The binder covered a mixed surface of strands and loops on a cupin type-2 domain-containing protein from Planctomycetia, where exposed proline and phenylalanine rings lay among charged side chains.

Target sequence: MVKVLQASELPFIEVPRISTRVHSDSGVGANETTVWEQWMESDGFIPMHYHDTEEVLVIMSGTISLELDGRAIRLNAPASIIVEQEELHGIRPVGTEKVHLFGIFPTAFPKIFDESGRPRPLPTHDQTMTENPYDS

Starting minibinder, 69 residues: NINEELREVLKSLSEEELKEIYEEFVKDSAKESGKSEEEMRKKYEKYKEKYPEEFLLSVANFYVVKKER

All structures and binding effects here came from computational prediction, not from experiments. Each mutant was built on the best design so far, called the parent, and compared with it.

The first mutant combined Asn1Leu, Lys43Arg and Asn61Thr. Binder Asn1 had touched target Met48 and hydrogen-bonded to Glu115, while binder Lys43 had no lasting contact. Binder Asn61 had hydrogen-bonded to target Arg92 and the Asp43 and Gly44 backbone, beside Phe45. The mutant was predicted to engage the target far less strongly than the parent. No reliable pose emerged; losing the asparagines' hydrogen bonds was a plausible cause.

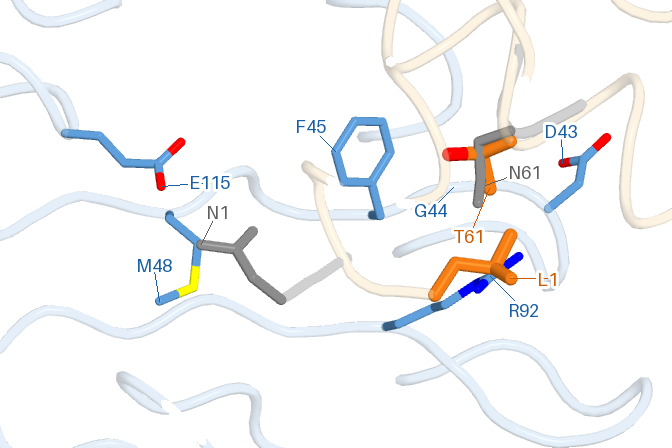
Asn61Thr and Asn1Leu overlaid on the parent's pose near target Asp43, Gly44, Met48 and Glu115, with old side chains gray, new ones orange and target residues blue. In every panel, a dashed line is a polar contact in that particular model; the discussion ignores those that don't recur across predictions.

Met40Ile changed a third-helix residue without stable contacts, and Ser58Arg a fourth-helix residue resting on target Pro16. The pair was expected to lower affinity. Arg58 reached target Phe45 but approached target Arg120, so repulsion may have outweighed the added contact.

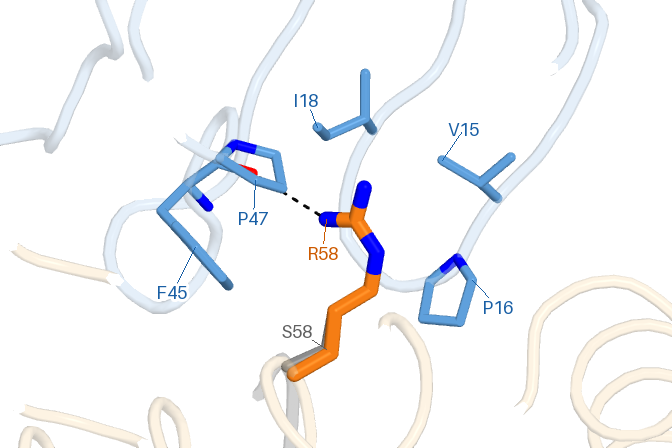
Ser58Arg near target Pro16 and Phe45.

Ser33Arg, at a second-helix position without lasting contacts, came with Tyr47Phe, whose third-helix ring lay on target Val15 and Pro16. This mutant bound more strongly in the prediction and became the parent. Arg33 formed a salt bridge with target Glu14, hydrogen-bonded to Ser19 and touched Pro133, while Phe47 kept the ring's packing. The arginine's reach offered a likely explanation, though neither replacement was tested alone.

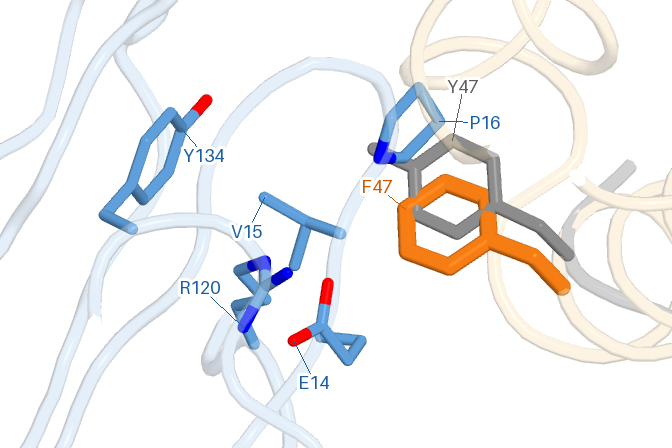
Tyr47Phe beside target Val15 and Pro16.

Tyr51Trp and Phe62Tyr followed. Binder Tyr51, in a loop, had touched target Arg120 and Pro121 and hydrogen-bonded to the latter's backbone; binder Phe62 had rested on target Arg17. The pair seemed binding-neutral in the model, and the parent stayed. Trp51 kept only target Arg120 and Tyr62 shifted to target Asp43, suggesting some latitude at these positions.

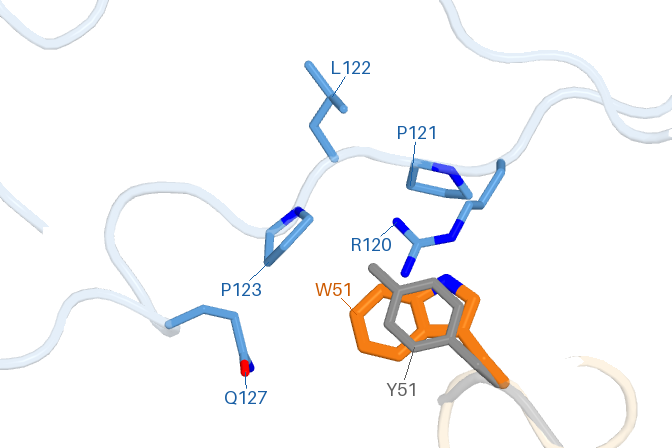
Tyr51Trp beside target Arg120 and Pro121.

Ile2Met, Asp28Glu and Phe47Leu came together. Binder Ile2 had nestled among target Phe45, Met48, Glu67 and Arg92, binder Asp28 had paired with target Arg17, and binder Phe47 had covered target Val15 and Pro16. The prediction flagged this mutant as probably much looser than the parent. It could not be placed reliably. Altered shape at both hydrophobic patches may have mattered despite the conservative chemistry.

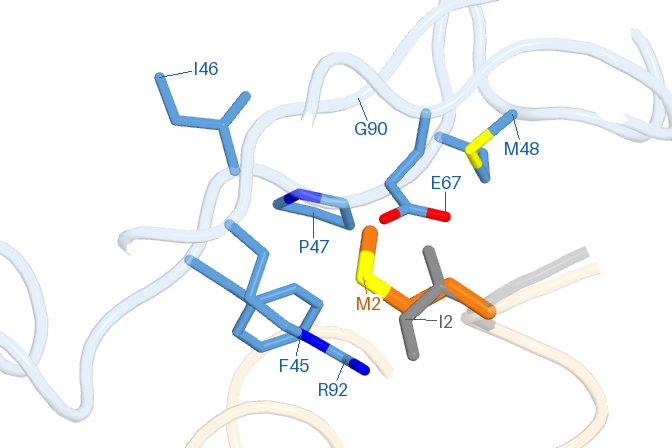
Ile2Met among target Phe45, Met48, Glu67 and Arg92.

Glu32Asp shortened a second-helix acid that paired with target Lys98 and lay against the like-charged Glu41. It produced essentially unaltered predicted binding and was not kept. Asp32 paired with target Arg17 instead and remained near Glu41, apparently an even trade.

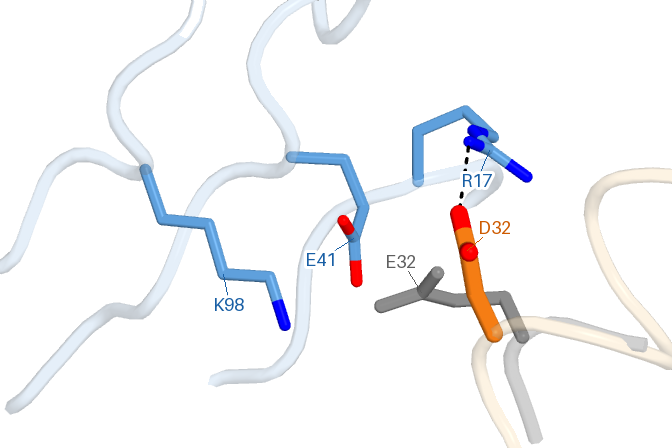
Glu32Asp near target Arg17, Glu41 and Lys98.

Val65Ala trimmed a fourth-helix side chain touching target Asp43. The modelled mutant engaged the target about as strongly as the parent, which remained in place. Alanine still reached that aspartate, so valine's extra bulk seemed dispensable.

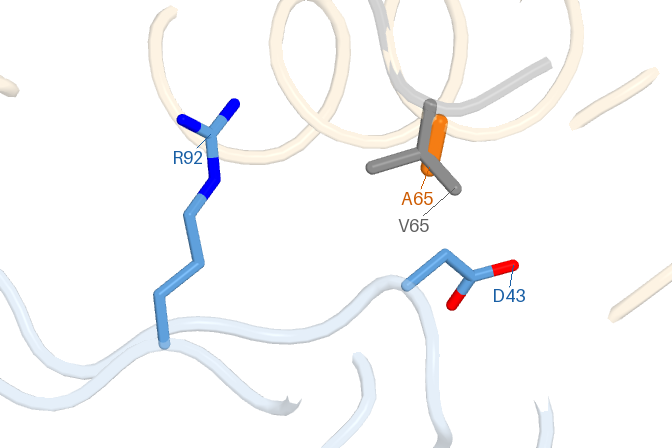
Val65Ala near target Asp43 and Arg92.

Phe25Leu replaced a second-helix ring lying on target Pro16 and Arg17, where the binder's backbone also hydrogen-bonded to Arg17. It was expected to raise affinity and was carried forward. Leucine kept both packing contacts, although that hydrogen bond and binder Asp28's salt bridge disappeared. Binder Tyr44 now reached target Val15, and binder Glu53 paired with target Arg118. The smaller side chain may have let the helices settle more closely.

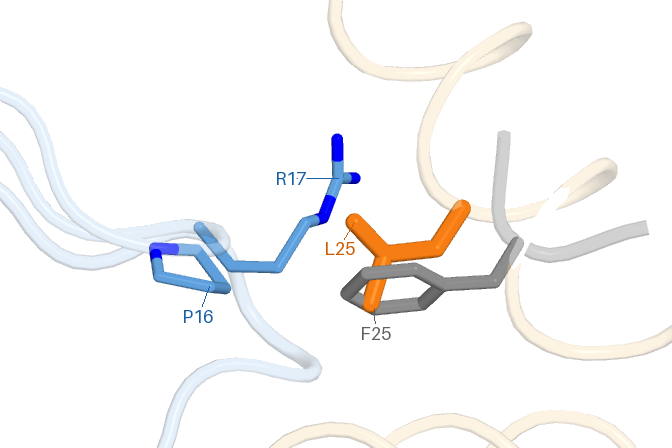
Phe25Leu against target Pro16 and Arg17.

Leu25Tyr, Phe47Met and Tyr51Ile changed the binder residues covering target Pro16 and Arg17, Val15 and Pro16, and Arg120 and Pro121, respectively. Predicted binding was far weaker than the parent's. Tyr25 lost target Pro16, Met47 added target Glu14, and Ile51 left its partners for target Val15 and Pro16. Disrupted packing around that proline was a possible cause, attributable to no single replacement.

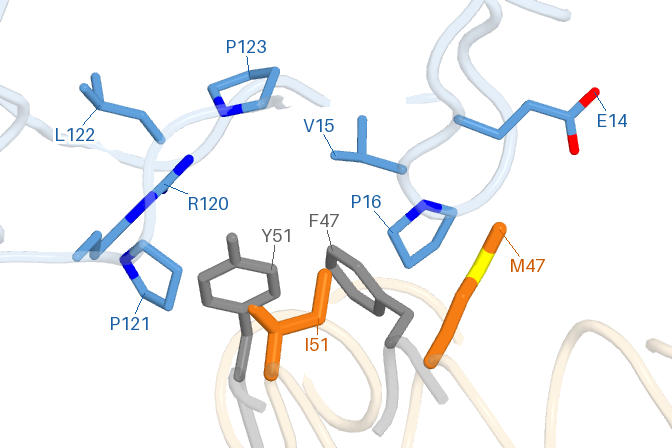
Tyr51Ile and Phe47Met near target Val15, Pro16, Arg120 and Pro121.

Glu32Val and Glu54Lys replaced binder acids that now paired with target Arg17 and Arg120, respectively. In the model they seemed to hurt binding badly. No dependable pose was found. Neither new residue could pair with arginine, and the lysine probably put positive charge against target Arg120.

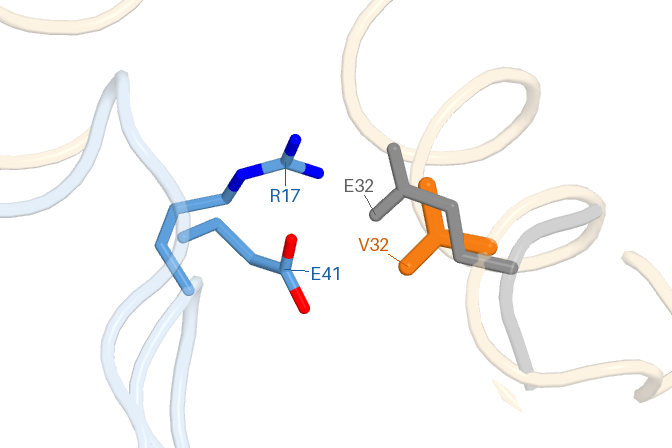
Glu32Val near target Arg17 and Glu41.

Glu32Asp returned with Lys43Pro and Ser58Ala. Binder Glu32 had paired with target Arg17, binder Lys43 now touched target Glu14 and Met129, and binder Ser58 rested on target Pro16. The prediction marked this mutant as probably tighter, and it became the parent. Asp32 kept the salt bridge, Pro43 touched target Glu14, and Ala58 stayed on target Pro16, which binder Phe55 also reached. Glu32Asp alone had been neutral in an earlier parent, hinting that the other replacements contributed. Alanine plausibly suited the nonpolar contact, but the contacts did not explain any benefit from a proline within a helix.

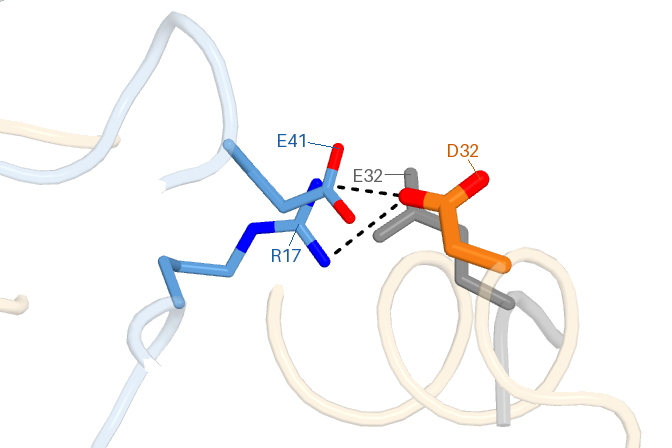
Glu32Asp beside target Arg17 and Glu41.

Asp28Leu removed a binder acid near target Asp43, and Tyr44Arg replaced a third-helix ring spanning target Glu14, Val15 and Pro16. Together they produced much weaker predicted binding. The mutant had no trustworthy pose; arginine may have been a poor substitute for a flat ring on this largely nonpolar patch.

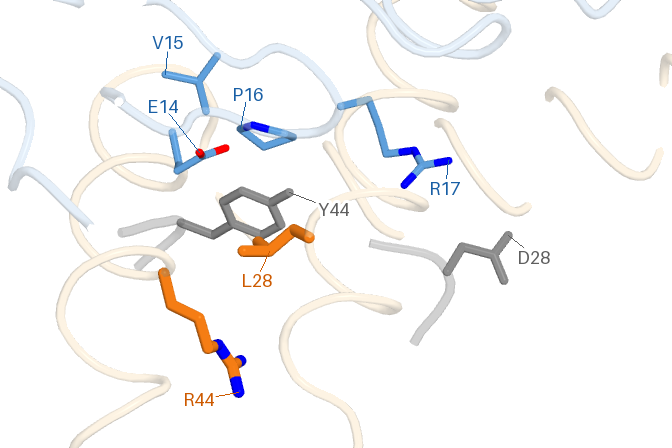
Tyr44Arg and Asp28Leu overlaid on the parent's pose near target Glu14, Val15, Pro16 and Arg17.

Phe62Lys replaced a fourth-helix ring touching target Arg17 and Asp43. This mutant was computed to engage the target about as strongly as the parent and was set aside. Lysine paired with the aspartate but approached the arginine, so attraction and repulsion may have cancelled.

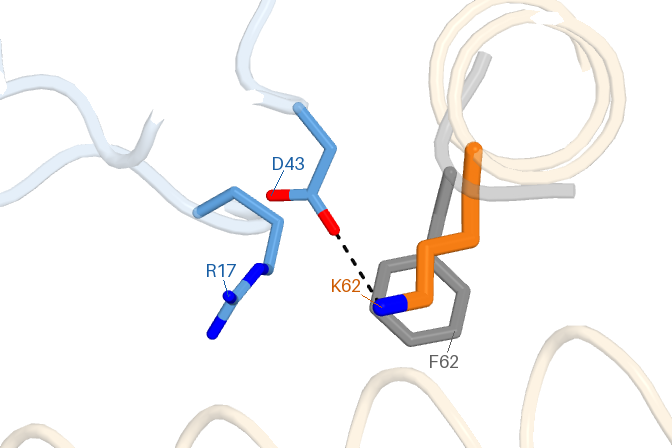
Phe62Lys near target Arg17 and Asp43.

Lys50Glu reversed a third-helix charge paired with target Asp126. It was expected to leave affinity roughly intact and was not adopted. Glutamate hydrogen-bonded to target Gln127 instead, perhaps compensating for the salt bridge.

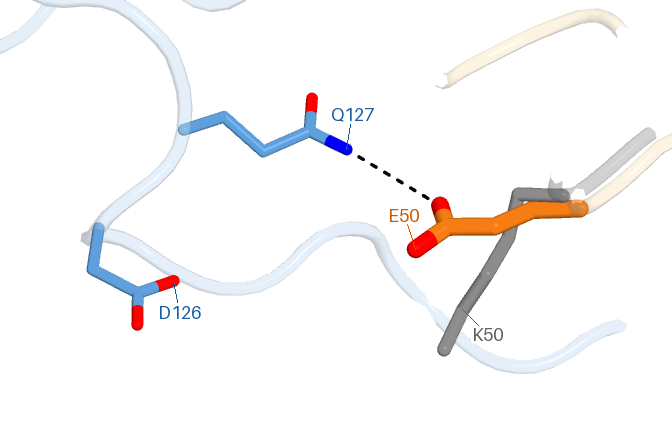
Lys50Glu near target Asp126 and Gln127.

Lys35His changed a loop residue paired with target Glu131, while Tyr44Val changed the ring on target Glu14, Val15 and Pro16. This mutant bound far less strongly than the parent in the prediction. His35 only grazed target Glu14, and Val44 held no lasting contact. Valine was probably too short to cover the patch, though the lost salt bridge may also have counted.

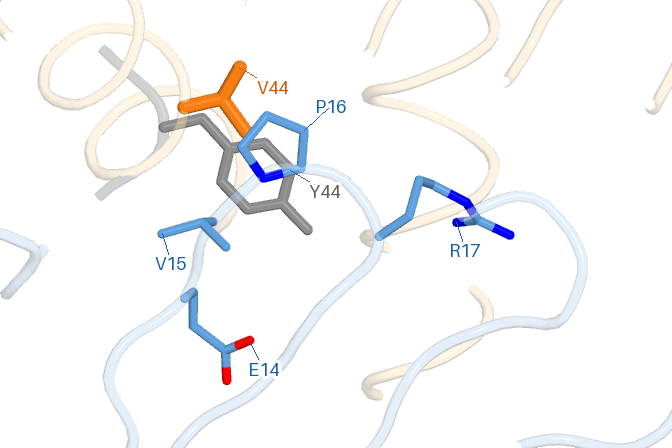
Tyr44Val near target Glu14, Val15 and Pro16.

Asn61Val replaced the fourth-helix amide that touched target Phe45 and hydrogen-bonded to the target's Asp43 and Gly44 backbone. It seemed to hurt modelled binding and was dropped. Valine kept the Phe45 contact but could not make those hydrogen bonds. This fitted the earlier mutant containing Asn61Thr, whose short hydroxyl group may also have failed to replace the amide.

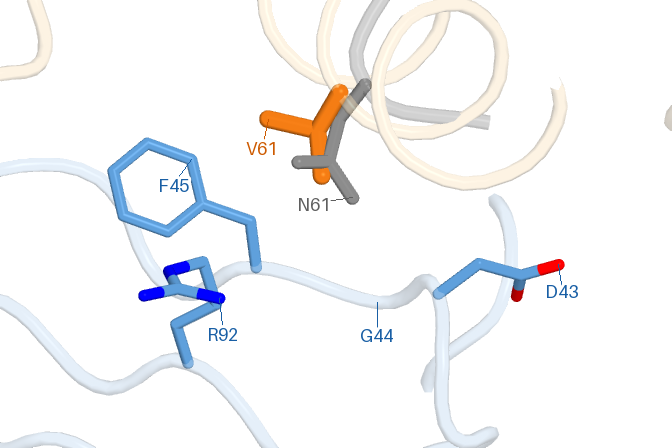
Asn61Val near target Asp43, Gly44 and Phe45.

The best design carried Phe25Leu, Glu32Asp, Ser33Arg, Lys43Pro, Tyr47Phe and Ser58Ala. It was predicted to bind far better than the starting binder, with a confidently modelled interface.

Final sequence: NINEELREVLKSLSEEELKEIYEELVKDSAKDRGKSEEEMRKPYEKFKEKYPEEFLLAVANFYVVKKER

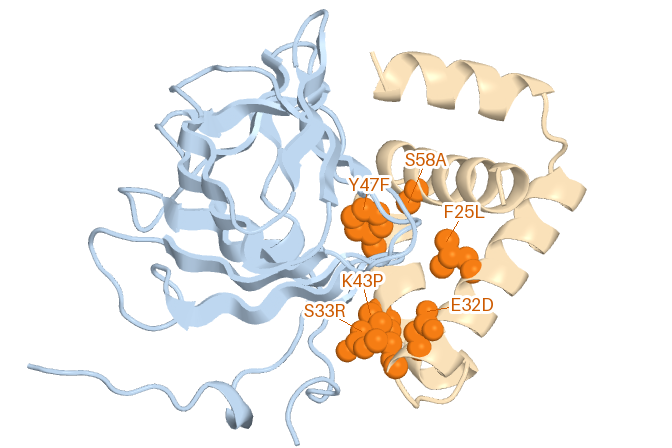
The whole final complex, with the target pale blue, the binder pale orange and side chains differing from the start as orange spheres.

The predictions favored close nonpolar cover over target Val15 and Pro16: leucine at binder position 25, aromatic rings at 44 and 47, and a small residue at 58. Around target Phe45, the best design kept binder Ile2, Leu6 and Leu57, with Asn61 hydrogen-bonding to the neighboring target backbone. Favored charges complemented the target, with binder Arg33 facing Glu14, Lys35 facing Glu131, and acids at binder positions 32 and 54 facing Arg17 and Arg120. Binder positions 50, 62 and 65 tolerated the replacements tried.

The predictions disfavored valine at binder position 61, loss of the rings at 44 or 47, and positive charge at 54 or 58 near target Arg120. Only Phe25Leu and Asn61Val shifted predicted binding as lone replacements; the other preferences were inferred from combined changes or retained contacts.